# Replacements in an antibody Fv modelled against a molybdopterin synthase sulfur carrier subunit

Target, the molybdopterin synthase sulfur carrier subunit from Actinomycetes: MAAPAVTVRYFAGARAAAGVDTETRTAGTLAELVEQVVAAHGERLERVLTACSFLVDGTQTRDRSLKLQPGVVVDVLPPFAGG

Starting Fv, numbered sequentially along each chain: VH: QVQLPESGPRLVKPSETLSLTCSVSGESISGDLALWTWIRQHPGKGLEWIGNIELGEPPNYSPSLKTRLTISIDTSKNQFYLRLNSATAADTAVYYCARTKYIPDYEDNSYERDAVWGQGTTVTVSS VL: DIVMTQSPLSLPVTPGEPASISCRSSQSLLDEFGGTYFDWYLQKPGQSPQLLIYLVSNRASGVPDRFSGSGSGTYFTLKISRVEAEDVGVYYCMQSIQIPYTFGQGTKVEIK

Structure prediction before any mutation:
């Protein structure tokens, strides 16, 4: 079965680490998506992803086994600071 | 509009536990991208960060308080808590709760920060 | 712990004139991904602190554009282009790059 096409948007430090603002990937779960973007963009992004927040269609998730629907948007945000 | 009233005993005896509640109104404590913080201000002094918590994550504590400190969330009551064991006179302060939220800006892939503080509650630790 | 040192600690001002507050950190507040974890807060008389500037230069919601922040690394400045009477209070800088997060001593701004 073909994995769904999803859009990834990188914010702030995650954008700097990925070297792109937005890209399309083909992944069935958030975990698969994370593996793909680490393979594509390298260790700097991998380090950011250990502390980042994920939004899937605007809703925060920590469940990397979450199934991704076709056309879903995944936002990668740096960790909270201050407060 | 969001409000964060702090409540709890105003007088705590030495060696007893200081316990405070931050009640969240006008939004859900389960909302995304939110950080829940306790800060205190000693009489005539500046601000001291105590610790914070994000729902679903372990709390972060100031190292000087860590061995006596618990911060927790109760989503069913829409509240979060400060518990400081073995209180001393040095714990006398105004205690504030605060919420910081990240707000994504999709036009330039940046984010804004929104912060709300409670009104503060004075706790005196004295015999 | 990162020590945050504000200057001046007391700042008498005349309405309509500019004002400037500086803050120095004992260590760099820049992380490896380009974020600089430095904020300004204002505590008006009888009120709770409120966020004024976050991440060096970004104004919080509802903060007038007469407030601006700048700096990098270990040295930061808050400027008020034209002070108004409502700007009185104690200004605190804060770092949040490492635990414990720490505040400066405060700068008391008052009308002279």
């Amino acid at each position: 079965m073909a994995a769904p096409a999803v859009t990834v948007r990188y914010f702030a430090g995650a954008r700097a680490a990925a070297g792109v603002d937005t890209e399309t990937r083909t992944a069935g779960t958030l975990a698969e998506l994370v593996e793909q973007v680490v393979a594509a963009h390298g260790e700097r992004l991998e380090r950011v992803l250990t502390a980042c927040s994920f939004l899937v269609d605007g809703t925060q998730t920590r469940d990397r086994s979450l199934k991704l629907q076709p056309g879903v948007v995944v936002d990668v945000l740096p960790p909270f600071a201050g407060g | 509009q969001v409000q964060l009233p702090e409540s709890g005993p105003r007088l705590v005896k030495p060696s007893e536990t200081l316990s405070l509640t931050c009640s969240v109104s006008g939004e859900s404590i389960s909302g995304d991208l939110a950080l829940w913080t306790w800060i205190r201000q000693h009489p005539g002094k500046g601000l001291e960060w105590i610790g914070n918590i994000e729902l679903g994550e372990p709390p972060n504590y100031s190292p000087s308080l860590k061995t006596r400190l618990t911060i927790s969330i109760d989503t069913s009551k829409n509240q979060f808590y400060l518990r400081l064991n073995s209180a001393t006179a040095a714990d006398t302060a105004v205690y504030y709760c605060a919420r910081t939220k990240y707000i994504p800006d999709y036009e330039d892939n940046s984010y804004e920060r929104d912060a709300v503080w409670g009104q503060g509650t004075t706790v005196t630790v004295s015999s | 712990d990162i020590v945050m040192t504000q200057s001046p600690l007391s700042l008498p001002v005349t309405p309509g004139e500019p004002a400037s507050i500086s803050c120095r950190s004992s260590q760099s507040l820049l992380d490896e991904f380009g974020g600089t974890y430095f904020d300004w807060y204002l505590q008006k008389p009888g009120q709770s602190p409120q966020l004024l500037i976050y991440l060096v230069s970004n104004r919080a919601s509802g903060v007038p554009d007469r407030f601006s922040g700048s700096g990098s690394g270990t040295y930061f400045t808050l400027k008020i282009s034209r002070v108004e009477a409502e700007d009185v209070g104690v200004y605190y800088c804060m770092q949040s790059i490492q635990i414990p997060y720490t505040f400066g001593q405060g700068t008391k701004v008052e009308i002279k």

All structures and outcomes described here were computed, and none was measured in an experiment.

## 1. VH L35S

The VH L35S replacement in CDR-H1 was predicted to impair binding relative to the starting design. Both leucine and serine lay against F80 in the target's C-terminal loop. A small polar side chain offers an aromatic ring less hydrophobic surface, which probably accounted for the loss. The starting sequence remained the working design.

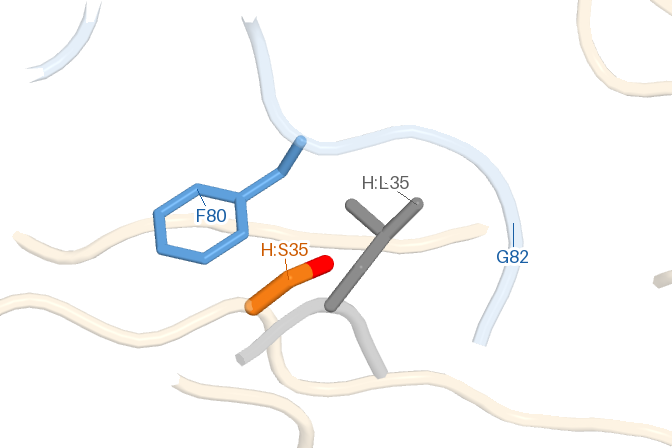
VH L35S beside target F80 and G82, with the old side chain in gray, the new one in orange and target residues in blue. Each close-up shows one of several predicted models, with close polar atoms joined by dashes; the text counts only contacts that most of the models share.

## 2. VH E57F, S110I, Y111I and VL F33Y

The mutant combining VH E57F, S110I and Y111I with VL F33Y was predicted to bind far worse and was discarded. Previously, VH E57 had formed a salt bridge with target R62, VH S110 had grazed target F11, VH Y111 had rested on target A12 and P78, and VL F33 had met target R47 and V48. The mutant could not be placed reliably on the target, so its contacts were unknown and no single replacement could be blamed.

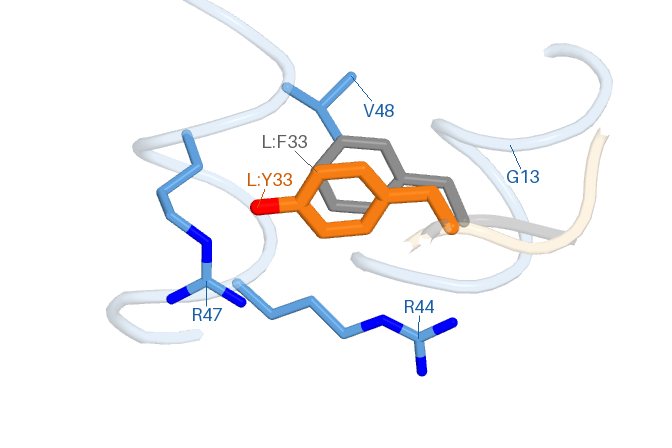
VL F33Y near target G13, R44, R47 and V48, with the mutant superimposed on the earlier design's pose.

## 3. VH L33V, E54D, E57Q and Y102M

Predicted affinity was lower with VH L33V, E54D, E57Q and Y102M, and the mutant was not kept. V33 stayed against target L77 and F80 but lacked leucine's contact with target L55 and its backbone hydrogen bond to target Q60. The shorter D54 retained a salt bridge to target R62 while losing Q60 and F80, and Q57 touched R62 without a charge to pair with it. M102 exchanged tyrosine's hydrogen bonds for broader nonpolar contact. These effects could not be separated here.

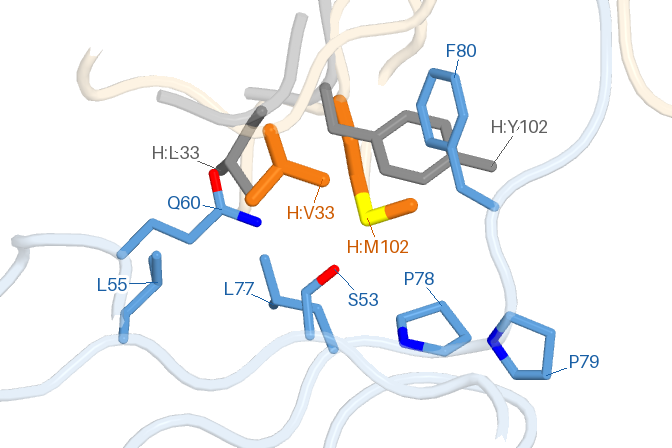
VH L33V and Y102M among target S53, L55, Q60, L77, P78, P79 and F80.

## 4. VH A34V, L55Q, R113G and VL F33W

Together, VH A34V, L55Q, R113G and VL F33W were predicted to be very harmful, and none was retained. All the replaced VH positions ceased to touch the target consistently, losing a light contact with target F80, a backbone hydrogen bond to target R62 and a hydrogen bond to the target A81 backbone, respectively. The bulkier VL W33 kept target V48 but not R47. New hydrogen bonds from VH W49 and N52 to target G83 apparently did not compensate.

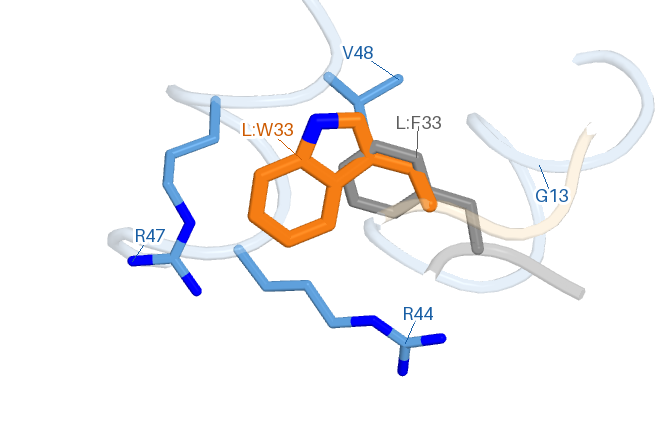
VL F33W beside target G13, R44, R47 and V48.

## 5. VH Y102M

On its own, VH Y102M in CDR-H3 was predicted to improve binding, and this mutant became the working design. Tyrosine had touched target F80 and hydrogen-bonded to the backbone of P79 and A81. Methionine gave up those bonds but nestled against target L77, P78 and F80, while VH R113 gained a hydrogen bond to the F80 backbone. A flexible nonpolar side chain appeared to suit this hydrophobic patch, suggesting that the loss in mutant 3 came from the accompanying replacements.

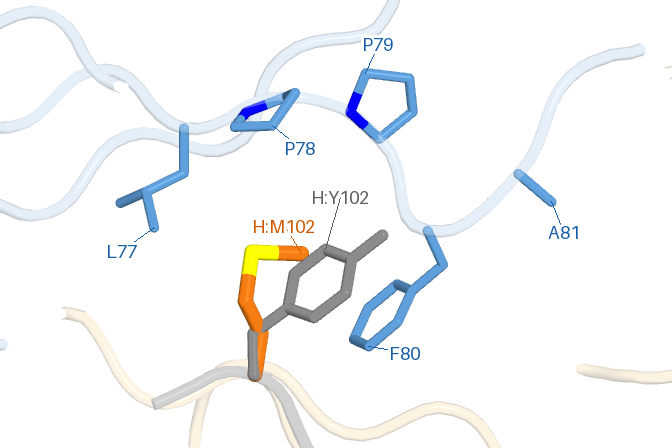
VH Y102M against target L77, P78, P79, F80 and A81.

## 6. VH L55P, E57I, M102E and N109Y

The mutant carrying VH L55P, E57I, M102E and N109Y scored below the working design and was set aside. P55 and I57 lost the backbone hydrogen bond and the salt bridge to target R62, respectively. E102 brought a charge to the hydrophobic patch and kept only target F80. Y109 spread over more of the target, including R9 and T22, but forfeited asparagine's hydrogen bonds to the backbone of target Y10 and D21. The changes at 102 and 109 were plausible causes, although neither was isolated.

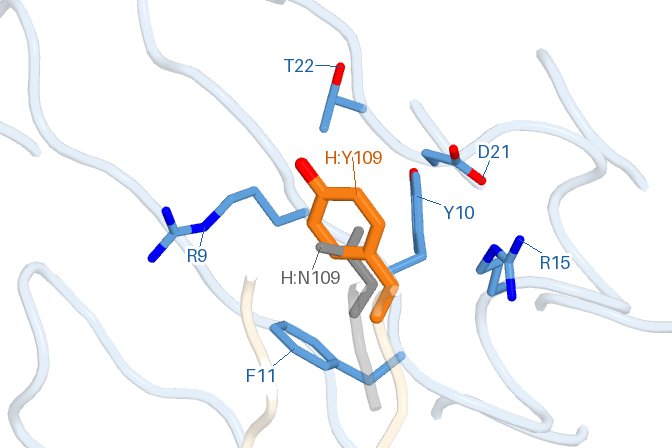
VH N109Y among target R9, Y10, F11, R15, D21 and T22.

## 7. VH S110G

Predicted affinity was much lower after VH S110G, so serine was kept. Both residues only brushed target F11, and the local contacts did not explain so large an effect. Elsewhere, VH D32 lost contact with target T59, and VL Y101 lost a hydrogen bond to the target G82 backbone. Glycine may have loosened CDR-H3 and thereby shifted the wider interface.

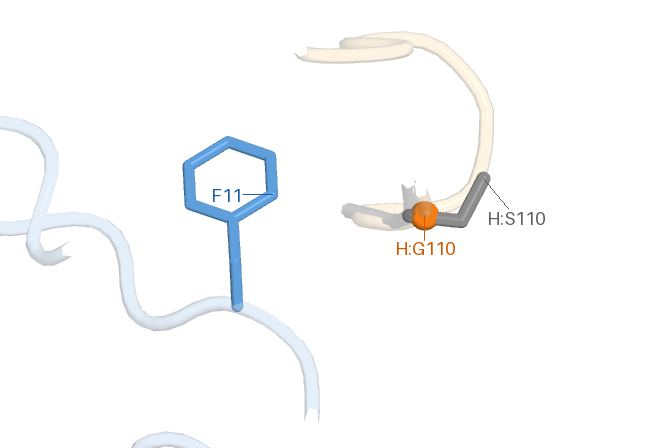
VH S110G next to target F11.

## 8. VL F33E

VL F33E in CDR-L1 was predicted to be harmless but offered no advantage, and it was not adopted. In the working design, phenylalanine lay against the target's helical residues G13, A17, R44 and V48. Glutamate kept V48 and formed a salt bridge with R44. At this partly basic surface, the new charge pair may have offset the lost aromatic packing.

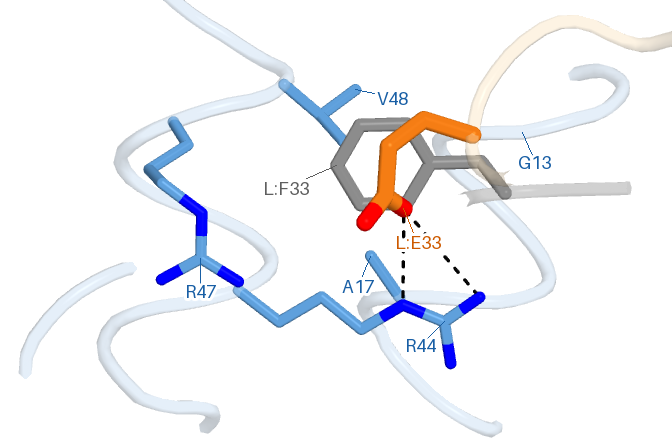
VL F33E facing target G13, A17, R44, R47 and V48.

## 9. VH A34L

With VH A34L, the Fv was predicted to bind better, and leucine was carried forward. Like alanine, it made only marginal contact with target F80, and the one change noted elsewhere was that VH Y106 no longer packed against target D75. The contacts therefore left the gain unexplained. The larger side chain might have supported the conformation of CDR-H1.

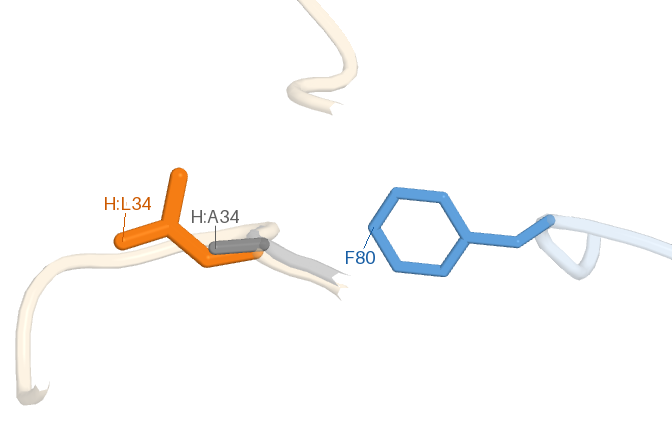
VH A34L near target F80.

## 10. VH D32G, L34I, E57F and T100G

The combination of VH D32G, L34I, E57F and T100G scored far below the working design and was dropped. Aspartate 32 had lain against target T59 and Q60 and hydrogen-bonded to the Q60 backbone, whereas glycine scarcely reached Q60. G100 gave up threonine's packing against target F80, I34 remained peripheral, and F57 touched target R62 without a salt bridge. Hydrogen bonds from VH L55 and R113 also disappeared. The glycines may have cost both contact and loop rigidity, but neither was tested alone.

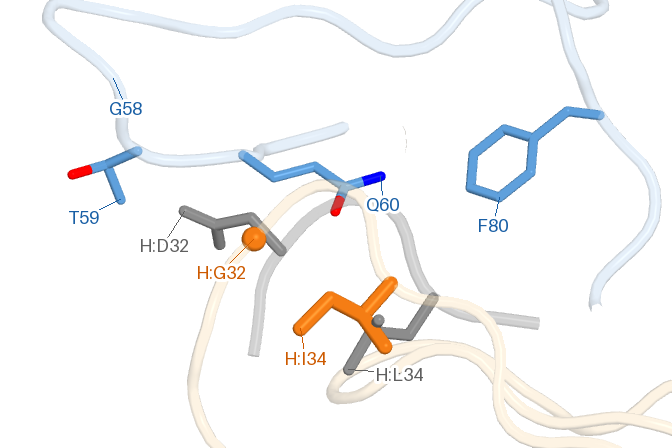
VH D32G and L34I with target G58, T59, Q60 and F80.

## 11. VH D32Q

VH D32Q was predicted to be harmful, leaving the working design unchanged. Glutamine reproduced aspartate's contacts with target T59 and Q60, including the hydrogen bond to the Q60 backbone, although VL E32 lost a backbone hydrogen bond to target R44. The local contacts gave no clear reason for the result. The longer side chain may have fitted less easily against this target loop.

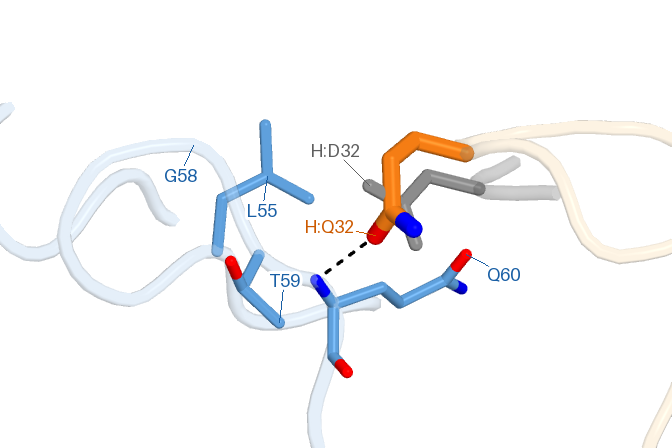
VH D32Q beside target L55, G58, T59 and Q60.

## 12. VH E57L

Predicted affinity was essentially unchanged by VH E57L in CDR-H2, which was not taken up at this step. Leucine lost the salt bridge to target R62 but still lay against that arginine. Hydrogen bonds also rearranged around the target's C-terminus, with gains at A81 and G83 and losses at F80 and G82. The charge at VH 57 thus seemed dispensable, perhaps because VH E54 also paired with R62.

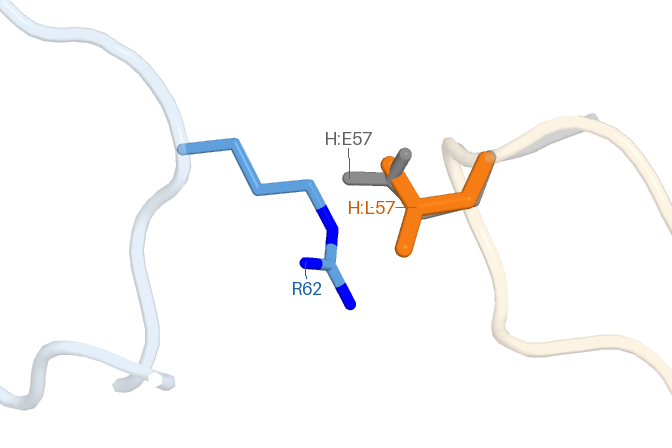
VH E57L alongside target R62.

## 13. VH L55P

The VH L55P mutant scored about level with the working design, and leucine stayed. Proline preserved the backbone hydrogen bond to target R62, and VH Y106 regained its packing against target D75. An interaction made through the main chain could explain this tolerance. That bond had been lost with proline in mutant 6, so its survival appeared to depend on the surrounding sequence.

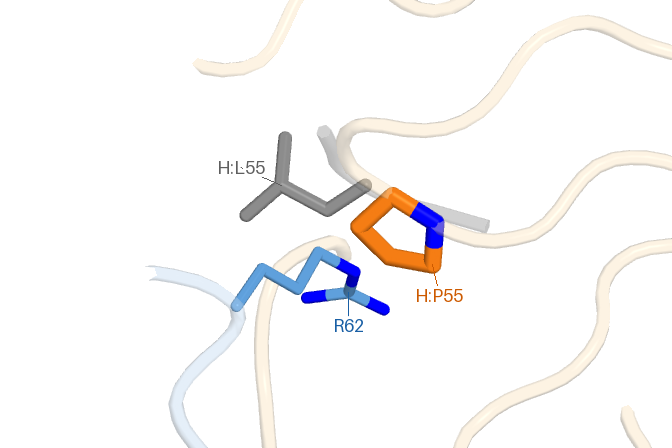
VH L55P alongside target R62.

## 14. VH D32N, G56D, E57L and VL Y101W

The mutant with VH D32N, G56D, E57L and VL Y101W was predicted to bind better and became the working design. N32 kept the hydrogen bond to the target Q60 backbone, added one to the G58 backbone and packed against target L55 in place of T59. Asparagine is about the size of aspartate, but its amide can donate hydrogen bonds to backbone carbonyls. D56, like glycine, only skirted target R62, while L57 lay against it without a salt bridge. VL W101 kept target A81 but lost tyrosine's hydrogen bond to G82, which VL Y37 and I97 now touched. The gain could be assigned only to the group.

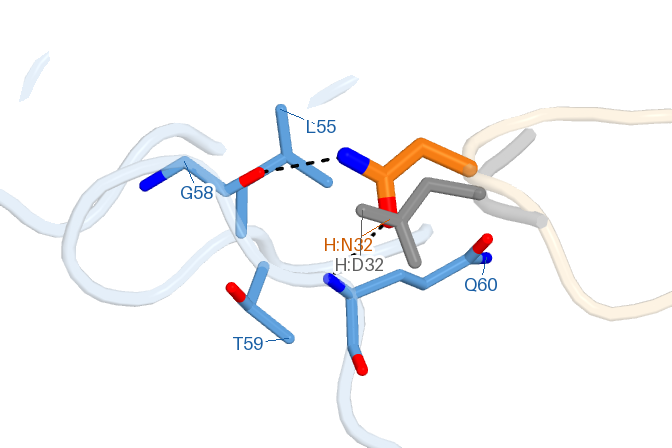
VH D32N beside target L55, G58, T59 and Q60.

## 15. VL W101Y

The reversion VL W101Y in CDR-L3 was predicted to be neutral, so tryptophan remained. Tyrosine kept the contact with target A81 and restored the hydrogen bond to the G82 backbone, while VL Y37 and I97 lost their packing against G82. Either aromatic residue seemed adequate. Since VH E57L had also been neutral alone, the gain in mutant 14 more likely came from VH D32N, G56D or both.

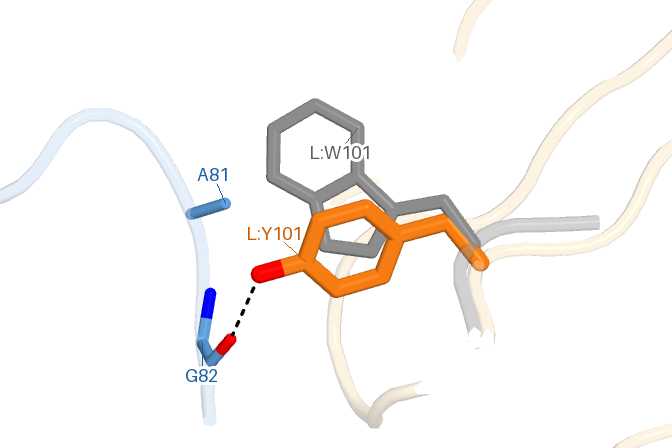
VL W101Y near target A81 and G82.

## 16. VH D108I

VH D108I in CDR-H3 made no appreciable difference to predicted binding and was not kept. Aspartate had hydrogen-bonded through its backbone to target R15, which isoleucine hardly reached. The neighbouring VH N109 exchanged packing against target F11 for packing against D21. Neither the charge nor the hydrogen bond at VH 108 appeared essential.

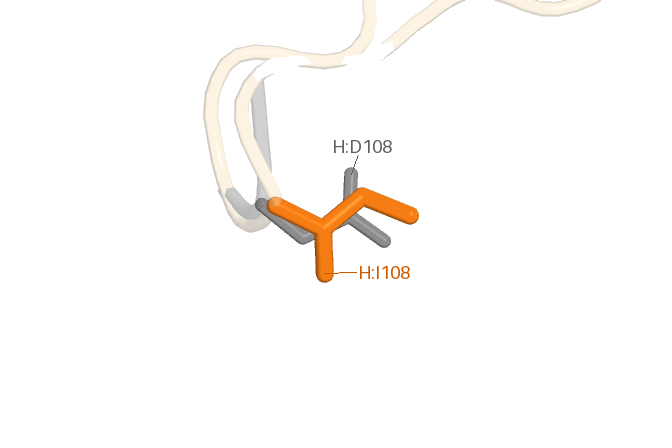
VH D108I, with no target residue close enough to be drawn.

## Final design and preferences of the target

Mutant 14 was the best design overall: VH: QVQLPESGPRLVKPSETLSLTCSVSGESISGNLLLWTWIRQHPGKGLEWIGNIELDLPPNYSPSLKTRLTISIDTSKNQFYLRLNSATAADTAVYYCARTKMIPDYEDNSYERDAVWGQGTTVTVSS VL: DIVMTQSPLSLPVTPGEPASISCRSSQSLLDEFGGTYFDWYLQKPGQSPQLLIYLVSNRASGVPDRFSGSGSGTYFTLKISRVEAEDVGVYYCMQSIQIPWTFGQGTKVEIK

It carried VH D32N, A34L, G56D, E57L and Y102M with VL Y101W. It was predicted to bind far better than the starting Fv, and its interface was modelled with confidence.

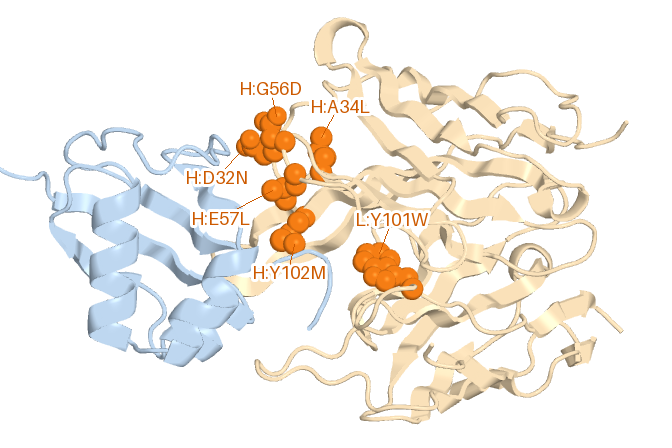
The final complex, with the target in pale blue, the Fv in pale orange and side chains that differ from the start as orange spheres.

The predictions favored hydrophobic cover for target L77, P78 and F80, best supported by methionine at VH 102 and leucine at VH 35, with VH L33 alongside. They also favored leucine over alanine at VH 34, despite little direct contact. Beside target G58 and Q60, a short hydrogen-bonding residue at VH 32 appeared most suitable, and the best design had asparagine there.

Target R62 kept a salt bridge with VH E54, while VH 55 tolerated proline and VH 57 leucine. Target R44 and V48 accepted phenylalanine or glutamate at VL 33, and target A81 accepted tyrosine or tryptophan at VL 101. VH P104, Y106, N109 and Y111 covered the region around target F11, although none was varied alone.

The clearest things to avoid, according to the predictions, were serine at VH 35, glutamine at VH 32 and especially glycine at VH 110, where a residue with almost no target contact still mattered greatly.